The binder, an antibody Fv, covers a face of the Ssb-like OB-fold domain of a single-stranded DNA binding protein. This surface is made of β-strands and their connecting loops, with exposed aromatic side chains among basic and polar ones. All structures and binding outcomes here are computed predictions, not measurements.

Target: MTIEDAKNQRSDITLQGTIEEKGEPRTVNTKYGETQVCDSYLKDETGRIKLTLWGEDIEKVKNGDTVSIQGAYTTTFRNEVQLNVPKKNGKLEVISN

Starting design: VH: QVQLQHSGGGLEQPGGSLRISCAASGFTSSNYDDSWVRQAPGKGLQWVSTILSSDGSTHYADSVRGRFTVSRDTSKNMVYLQMNSLRVEDTALYYCVKEDPFEDFWGQGTLVTVSS VL: DIQMTQSPATLSVSPGETVTLSCRASQSVGNGVAWYRHKAGQAPMILVSGLYPEASGAPARFSGSGYGTEFTLTITSLQSEDFAVYYCLQIYTNFETFGQGTKVEVK

Modelled complex:
Amino acid sequence: MTIEDAKNQRSDITLQGTIEEKGEPRTVNTKYGETQVCDSYLKDETGRIKLTLWGEDIEKVKNGDTVSIQGAYTTTFRNEVQLNVPKKNGKLEVISN
Amino acid sequence: QVQLQHSGGGLEQPGGSLRISCAASGFTSSNYDDSWVRQAPGKGLQWVSTILSSDGSTHYADSVRGRFTVSRDTSKNMVYLQMNSLRVEDTALYYCVKEDPFEDFWGQGTLVTVSS
Amino acid sequence: DIQMTQSPATLSVSPGETVTLSCRASQSVGNGVAWYRHKAGQAPMILVSGLYPEASGAPARFSGSGYGTEFTLTITSLQSEDFAVYYCLQIYTNFETFGQGTKVEVK
Repeated sequence: MTIEDAKNQRSDITLQGTIEEKGEPRTVNTKYGETQVCDSYLKDETGRIKLTLWGEDIEKVKNGDTVSIQGAYTTTFRNEVQLNVPKKNGKLEVISN
Repeated sequence: QVQLQHSGGGLEQPGGSLRISCAASGFTSSNYDDSWVRQAPGKGLQWVSTILSSDGSTHYADSVRGRFTVSRDTSKNMVYLQMNSLRVEDTALYYCVKEDPFEDFWGQGTLVTVSS
Repeated sequence: DIQMTQSPATLSVSPGETVTLSCRASQSVGNGVAWYRHKAGQAPMILVSGLYPEASGAPARFSGSGYGTEFTLTITSLQSEDFAVYYCLQIYTNFETFGQGTKVEVK
């Protein structure tokens, strides 16, 4: 699906796109303990979506990488849709650099 | 350790002005929005205003729009609420809040009393 | 403006009971709702958030559910510190809206 499609879907999101504007990691507390998050954007021909990078996924990707995402979900905060890849049942892979 | 420290509360007359402040320490990121939330005596929580981290835009509850101004000084890690044309119904405990999609942090609150 | 309506206004229960609190939004707010417990003399404490479903808010006895306009907070095995006022909050927009609160008091 495209990024524009994903913005209207709650969960079970599968898409591809290019990483841009990867920010700095920061530590947050979760129900599984402390972990890192990092803001980024995922872009395709239809637009872009904020992508939160979690834990080990942060070091997998750099700006300009094309990634494949499976099992993602969206949240909305302050009128902005965000894409998240959960550790359980989600997957983020670099497919070209 | 993150902390939010309030200052500037007190007693003021209707029609007067007051500035309250919130000092942040221990934060390693500037990705948080800054909000003010208040609770009048015997009432529930009420959102007052927010300044966004993304673009610095400001947003206000209808009851305070045009009278209150939220601002921040990132070099000093300070958030301010300038309260003008104060009314008795602005009497409340005012909390500063830092928030993003993942977590929030609350100060202890500062009391603003508006009475004759 | 988005209105958040909580029910019931007051709930009288005994320690150890399980309770469910409700919050209804006047229009869809997706998963942009958080729940807070507010005890007198303390800052509000976030319990659960639909914005980050993997976050740990508070003790495991608190769980939230809902999407769109209907949201619930479930508290299992009520403890003494749980007799307090509970608020739902939407942060789906740039304007935040608290519900009016549900007071949970000892029967």

Numbering is sequential along each chain. Binder residues are labelled heavy or light, and the rest belong to the target. At the start, heavy CDR3 lies against target W54 and F77, while acidic residues from both chains converge on target R78.

## Variant 1

Light G32→S improves predicted binding. The CDR1 glycine only grazes target T76, whereas serine hydrogen-bonds to its backbone. A small hydroxyl suits an exposed main chain, and this bond probably explains the gain, though heavy D33 also settles against R78. This variant becomes the current lead.

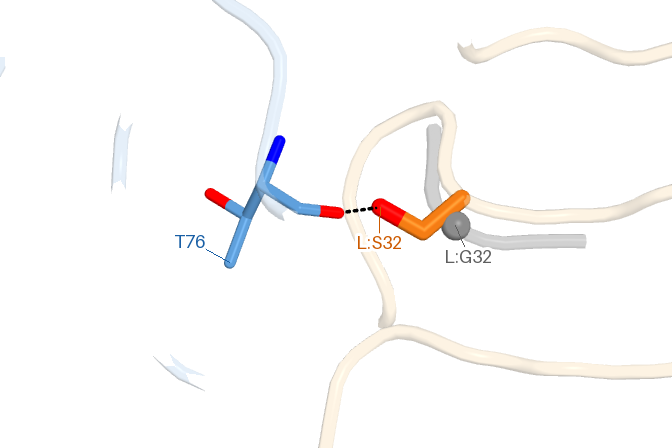
Light G32→S beside target T76, with the old side chain gray, the new one orange and target residues blue. Each close-up shows one of several predicted models, with close polar atoms joined by dashes; the text counts only contacts that most of the models share.

## Variant 2

Carrying heavy T50→Y, P101→W and F102→Q with light E54→Y, the binder is expected to attach far less firmly. It has no reliable placement, so new contacts cannot be read. In the current lead, heavy P101 rests on target F77 and Q82, and heavy F102 covers R26, V37, T52 and W54. Crowding from the new rings or loss of that nonpolar cover could be responsible.

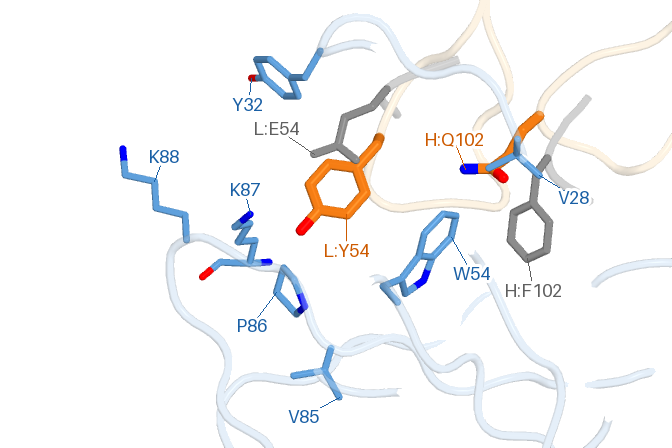
Light E54→Y and heavy F102→Q, laid onto the earlier pose, with target V28, Y32, W54 and P86.

## Variant 3

Relative to the current lead, heavy E99→D with F102→V makes the modelled interaction stronger. Both edits are in CDR3. The shorter acid keeps the salt bridge to target R78. Valine gives up R26, V37 and T52 but keeps W54 and reaches V28, a good nonpolar match. Heavy T50 now meets R78 and light Y52 presses on T52, although heavy D100 approaches the like-charged D39. Neither edit can take sole credit, and both carry forward.

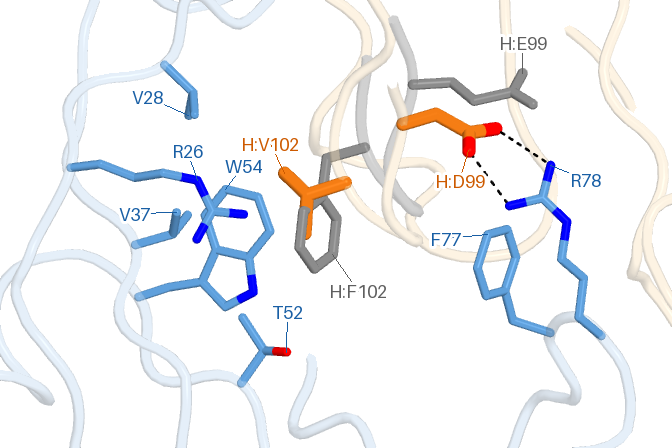
Heavy F102→V and E99→D with target V28, W54, F77 and R78.

## Variant 4

For heavy T28→Y, T50→E and V102→E with light Y52→S, the prediction is much weaker binding. The model finds no convincing pose. Heavy E102 would put a charge where valine meets target V28 and W54, and light S52 is probably too short for tyrosine's hydrogen bonds to T52, Q82 and N84. Either could matter, as could the other edits.

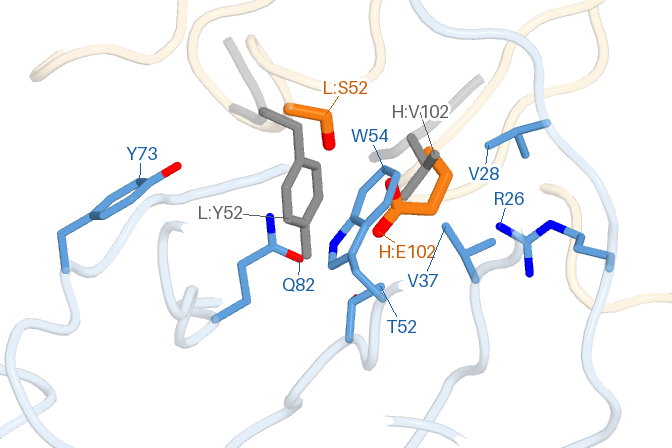
Light Y52→S and heavy V102→E, laid onto the earlier pose, with target V28, T52, W54 and Q82.

## Variant 5

Predicted binding after light N94→T is essentially unchanged. In CDR3, asparagine touches target R78 and N79, while threonine keeps only R78. The N79 contact seems to contribute little, and the current lead stands.

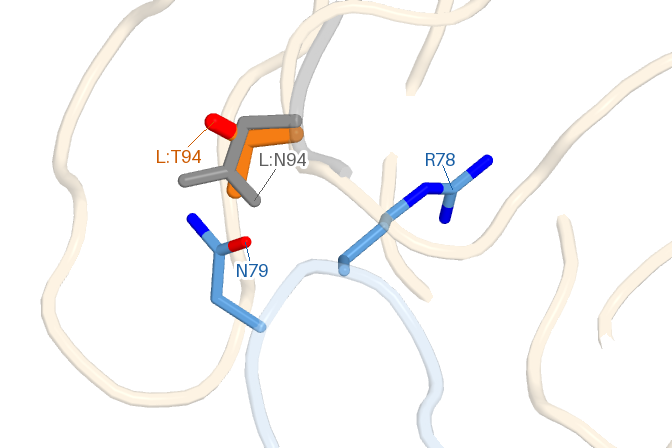
Light N94→T with target R78 and N79.

## Variant 6

With heavy S35→V and light Y52→L, the binder should attach about as firmly, by the model's estimate. Heavy position 35 stays at the fringe of target R78. In light CDR2, leucine retains W54 but loses all of tyrosine's hydrogen bonds to T52, Q82 and N84. Those bonds may do little more than repay the cost of stripping water from polar groups.

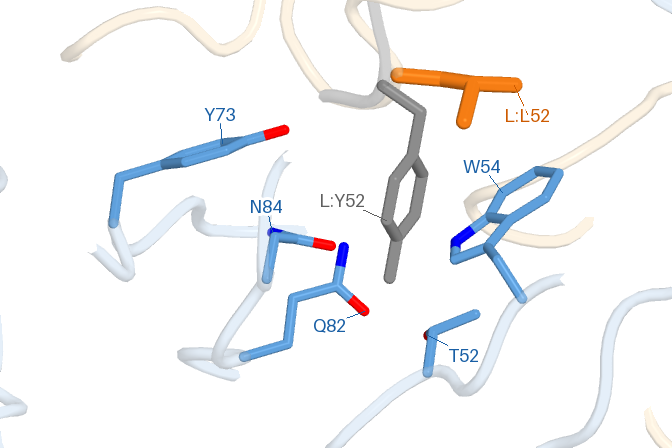
Light Y52→L with target T52, W54, Q82 and N84.

## Variant 7

Light A55→L makes the computed interaction neither stronger nor weaker. The larger CDR2 side chain keeps target W54 and adds T30, while light Y52 slips off Q82. There appears to be room here, but no reward for filling it.

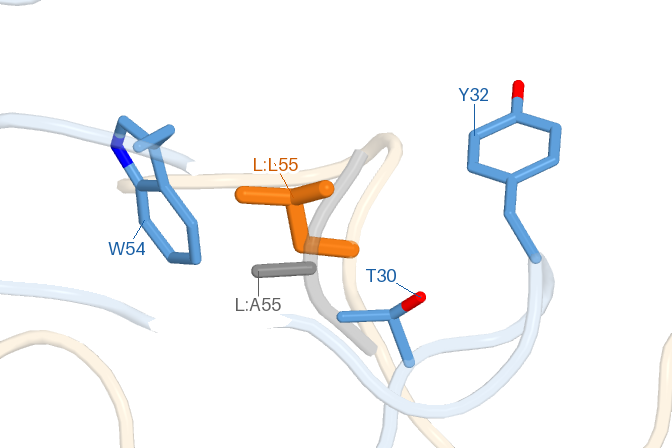
Light A55→L with target T30 and W54.

## Variant 8

For light L51→I with Y92→E, the prediction is little change. Isoleucine covers target T75 and F77 as leucine does. Glutamate keeps tyrosine's contact with T76 and its main-chain hydrogen bonds to R78 and N79, which need no aromatic ring.

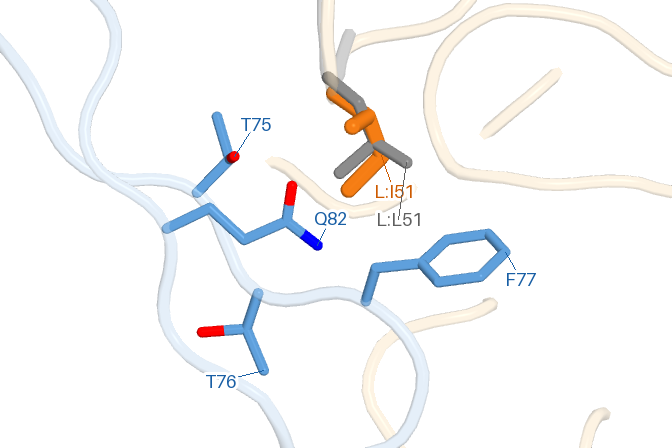
Light L51→I with target T75 and F77.

## Variant 9

Modelled binding after heavy T28→Y and P101→T with light Y52→E and P53→F stays about level. Heavy Y28 leans on target R26, and heavy T101 keeps F77 while hydrogen-bonding to Q82. Neither new light residue holds a lasting contact, and light S56 loses its backbone bond to K31, but light N31 gains bonds to T74 and T75. Gains may offset losses; even so, light Y52 again looks replaceable.

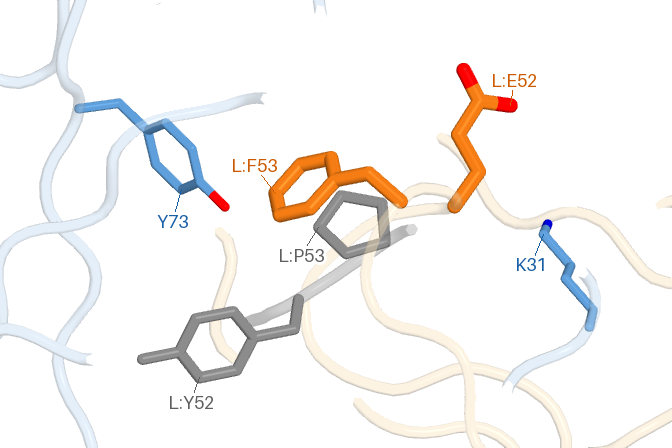
Light Y52→E and P53→F, with the old binder laid onto the new pose, near target K31 and Y73.

## Variant 10

Carrying heavy D33→E and light L51→S, the binder is predicted to attach less firmly. The longer CDR1 acid still touches target R78 but loses the salt bridge. Light S51 trades nonpolar cover of T75 and F77 for hydrogen bonds to T75 and T76, and light Y92 loses its backbone bond to R78. Either edit could be loosening the hold on this segment.

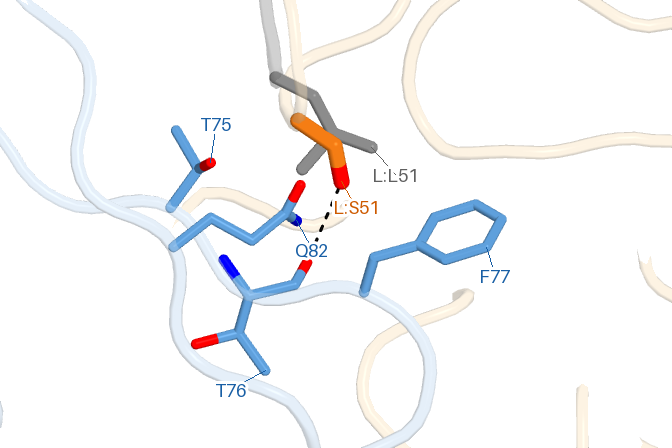
Light L51→S with target T75, T76 and F77.

## Variant 11

Relative to the current lead, light Y92→L leaves the predicted interaction about the same. Leucine, like glutamate, rests on target T76 and preserves the backbone bonds to R78 and N79. Side-chain identity seems secondary here.

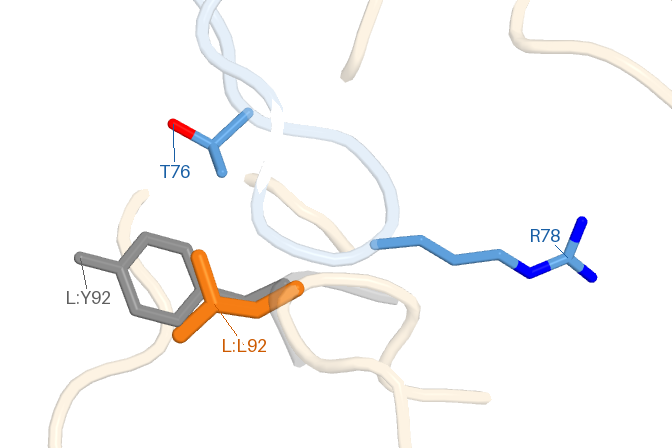
Light Y92→L with target T76 and R78.

## Variant 12

For light S56→G with I91→V, the model finds no real difference in binding. Glycine keeps the backbone bond to target K31 and adds another to N29. Valine, still branched and nonpolar, retains isoleucine's contact with F77 and backbone bond to R78. The extra bond brings no net benefit.

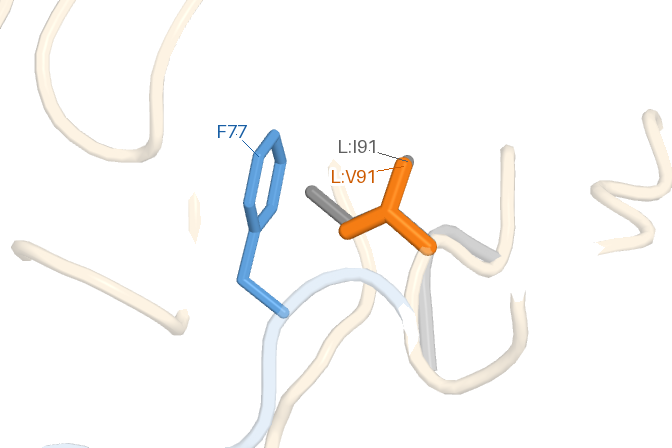
Light I91→V against target F77.

## Variant 13

Predicted binding after heavy D33→Y and V102→Q with light G50→Y and A55→E falls sharply. Heavy Y33 lies against target F77 and R78 but cannot form a salt bridge. Heavy Q102 keeps W54, swaps V28 for V37 and hydrogen-bonds to R26. Light Y50 finds no stable partner, light E55 sits against T30 and W54, and light Y52 leaves T52. The lost charge pair and the polar groups beside W54 are plausible causes, though none is isolated.

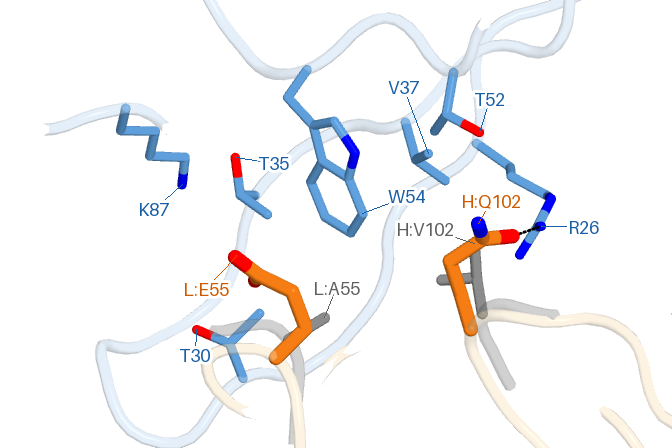
Heavy V102→Q and light A55→E with target R26, T30, V37 and W54.

## Variant 14

With heavy D99→E and light S56→H, the binder is expected to hold less firmly. Glutamate still pairs with target R78, now also pressing against it, and histidine keeps the backbone bond to K31. The contacts do not explain the drop. Together with variant 3, it hints that the shorter acid fits better, but histidine may be responsible.

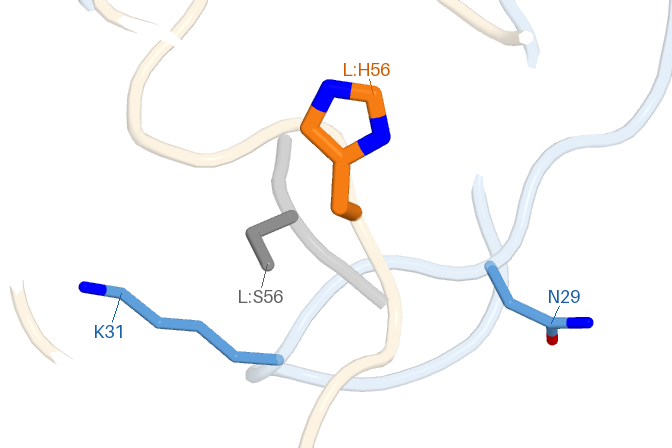
Light S56→H with target N29 and K31.

## Variant 15

Light I91→V alone makes the modelled interaction neither stronger nor weaker. Contact with target F77 and the backbone bond to R78 both survive, so isoleucine's extra carbon appears dispensable.

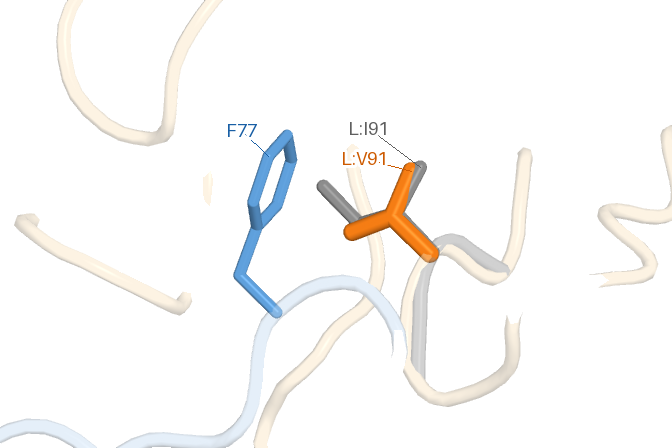
Light I91→V beside target F77.

## Variant 16

For heavy D104→Q with light N31→D, E54→D and E96→D, the prediction is stronger binding. Heavy position 104 stays clear of the target, and light D31 only brushes T75. Light D54 settles on target Y32, where glutamate skimmed several residues. Light D96 keeps the R78 salt bridge with a shorter side chain. Heavy N31 gains a hydrogen bond to D39, while light N94 leaves R78. A snugger fit is plausible, but the credit cannot be divided. All four edits enter the current lead.

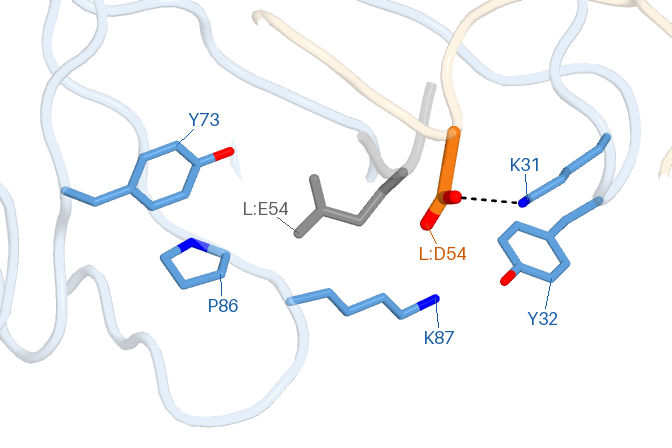
Light E54→D with target K31, Y32, Y73 and P86.

## Variant 17

Computed binding after light L51→I with Y92→G is greatly reduced. Isoleucine keeps target F77 but loses T75. Glycine loses T76 and the bond to N79, and heavy D99 loses its R78 salt bridge. Since light I51 was tolerated in variant 8, albeit in an earlier background, glycine is the likelier cause. Its flexibility may unsettle the backbone that pairs with the target loop.

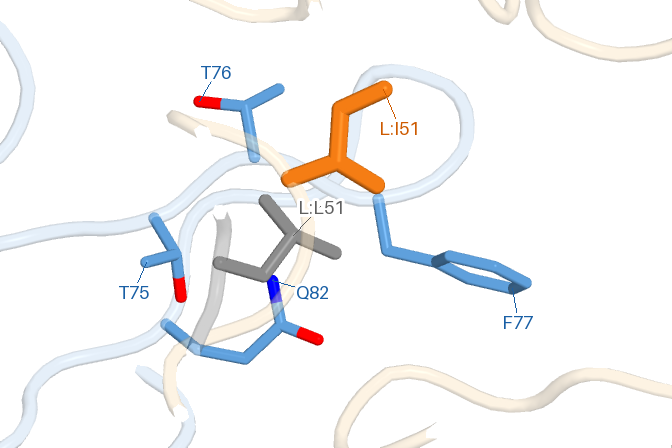
Light L51→I with target T75, T76 and F77.

## Variant 18

Carrying light D96→S, the binder is predicted to attach about as firmly. A hydrogen bond replaces the salt bridge to target R78, and other contacts shuffle, with heavy D33 moving against R78 as heavy T50 leaves it. The remaining acids may satisfy the arginine well enough. The current lead is retained.

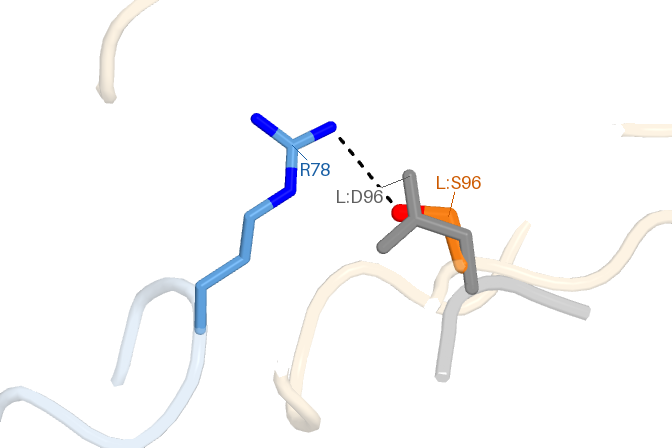
Light D96→S with target R78.

## What this target wants

The best design is variant 16, predicted to bind far better than the start, with a confidently modelled interface. It carries heavy E99→D, F102→V and D104→Q, and light N31→D, G32→S, E54→D and E96→D.

Final design: VH: QVQLQHSGGGLEQPGGSLRISCAASGFTSSNYDDSWVRQAPGKGLQWVSTILSSDGSTHYADSVRGRFTVSRDTSKNMVYLQMNSLRVEDTALYYCVKDDPVEQFWGQGTLVTVSS VL: DIQMTQSPATLSVSPGETVTLSCRASQSVGDSVAWYRHKAGQAPMILVSGLYPDASGAPARFSGSGYGTEFTLTITSLQSEDFAVYYCLQIYTNFDTFGQGTKVEVK

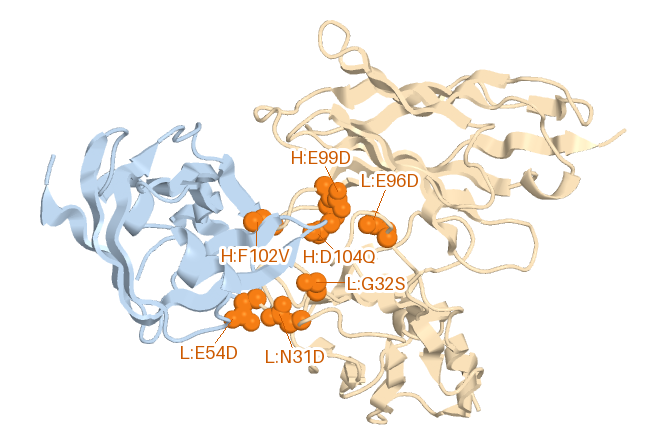
The final complex, with the target pale blue, the binder pale orange and side chains that differ from the start as orange spheres.

The predictions favor a close hold on the target segment from T75 to N79. R78 is met by short acids at heavy 33 and 99, with aspartate or serine at light 96. F77 takes nonpolar cover from heavy P101, light L51 and a branched residue at light 91. Serine at light 32 bonds to the T76 backbone, the only edit that improves predicted binding when tested alone. Light 91 and 92 pair with the target loop through their main chains, and tyrosine, leucine or glutamate all serve at light 92.

Elsewhere, the models favor a nonpolar residue such as valine at heavy 102 against target W54. Heavy D100 and E103 pair with R26, though neither was varied. Light 52, 55 and 94 tolerate change without predicted gain.

The edits to avoid are polar residues at heavy 102, replacements for heavy D33, serine at light 51 and glycine at light 92. Each appears only in combinations with weaker predicted binding, so these warnings are inferences.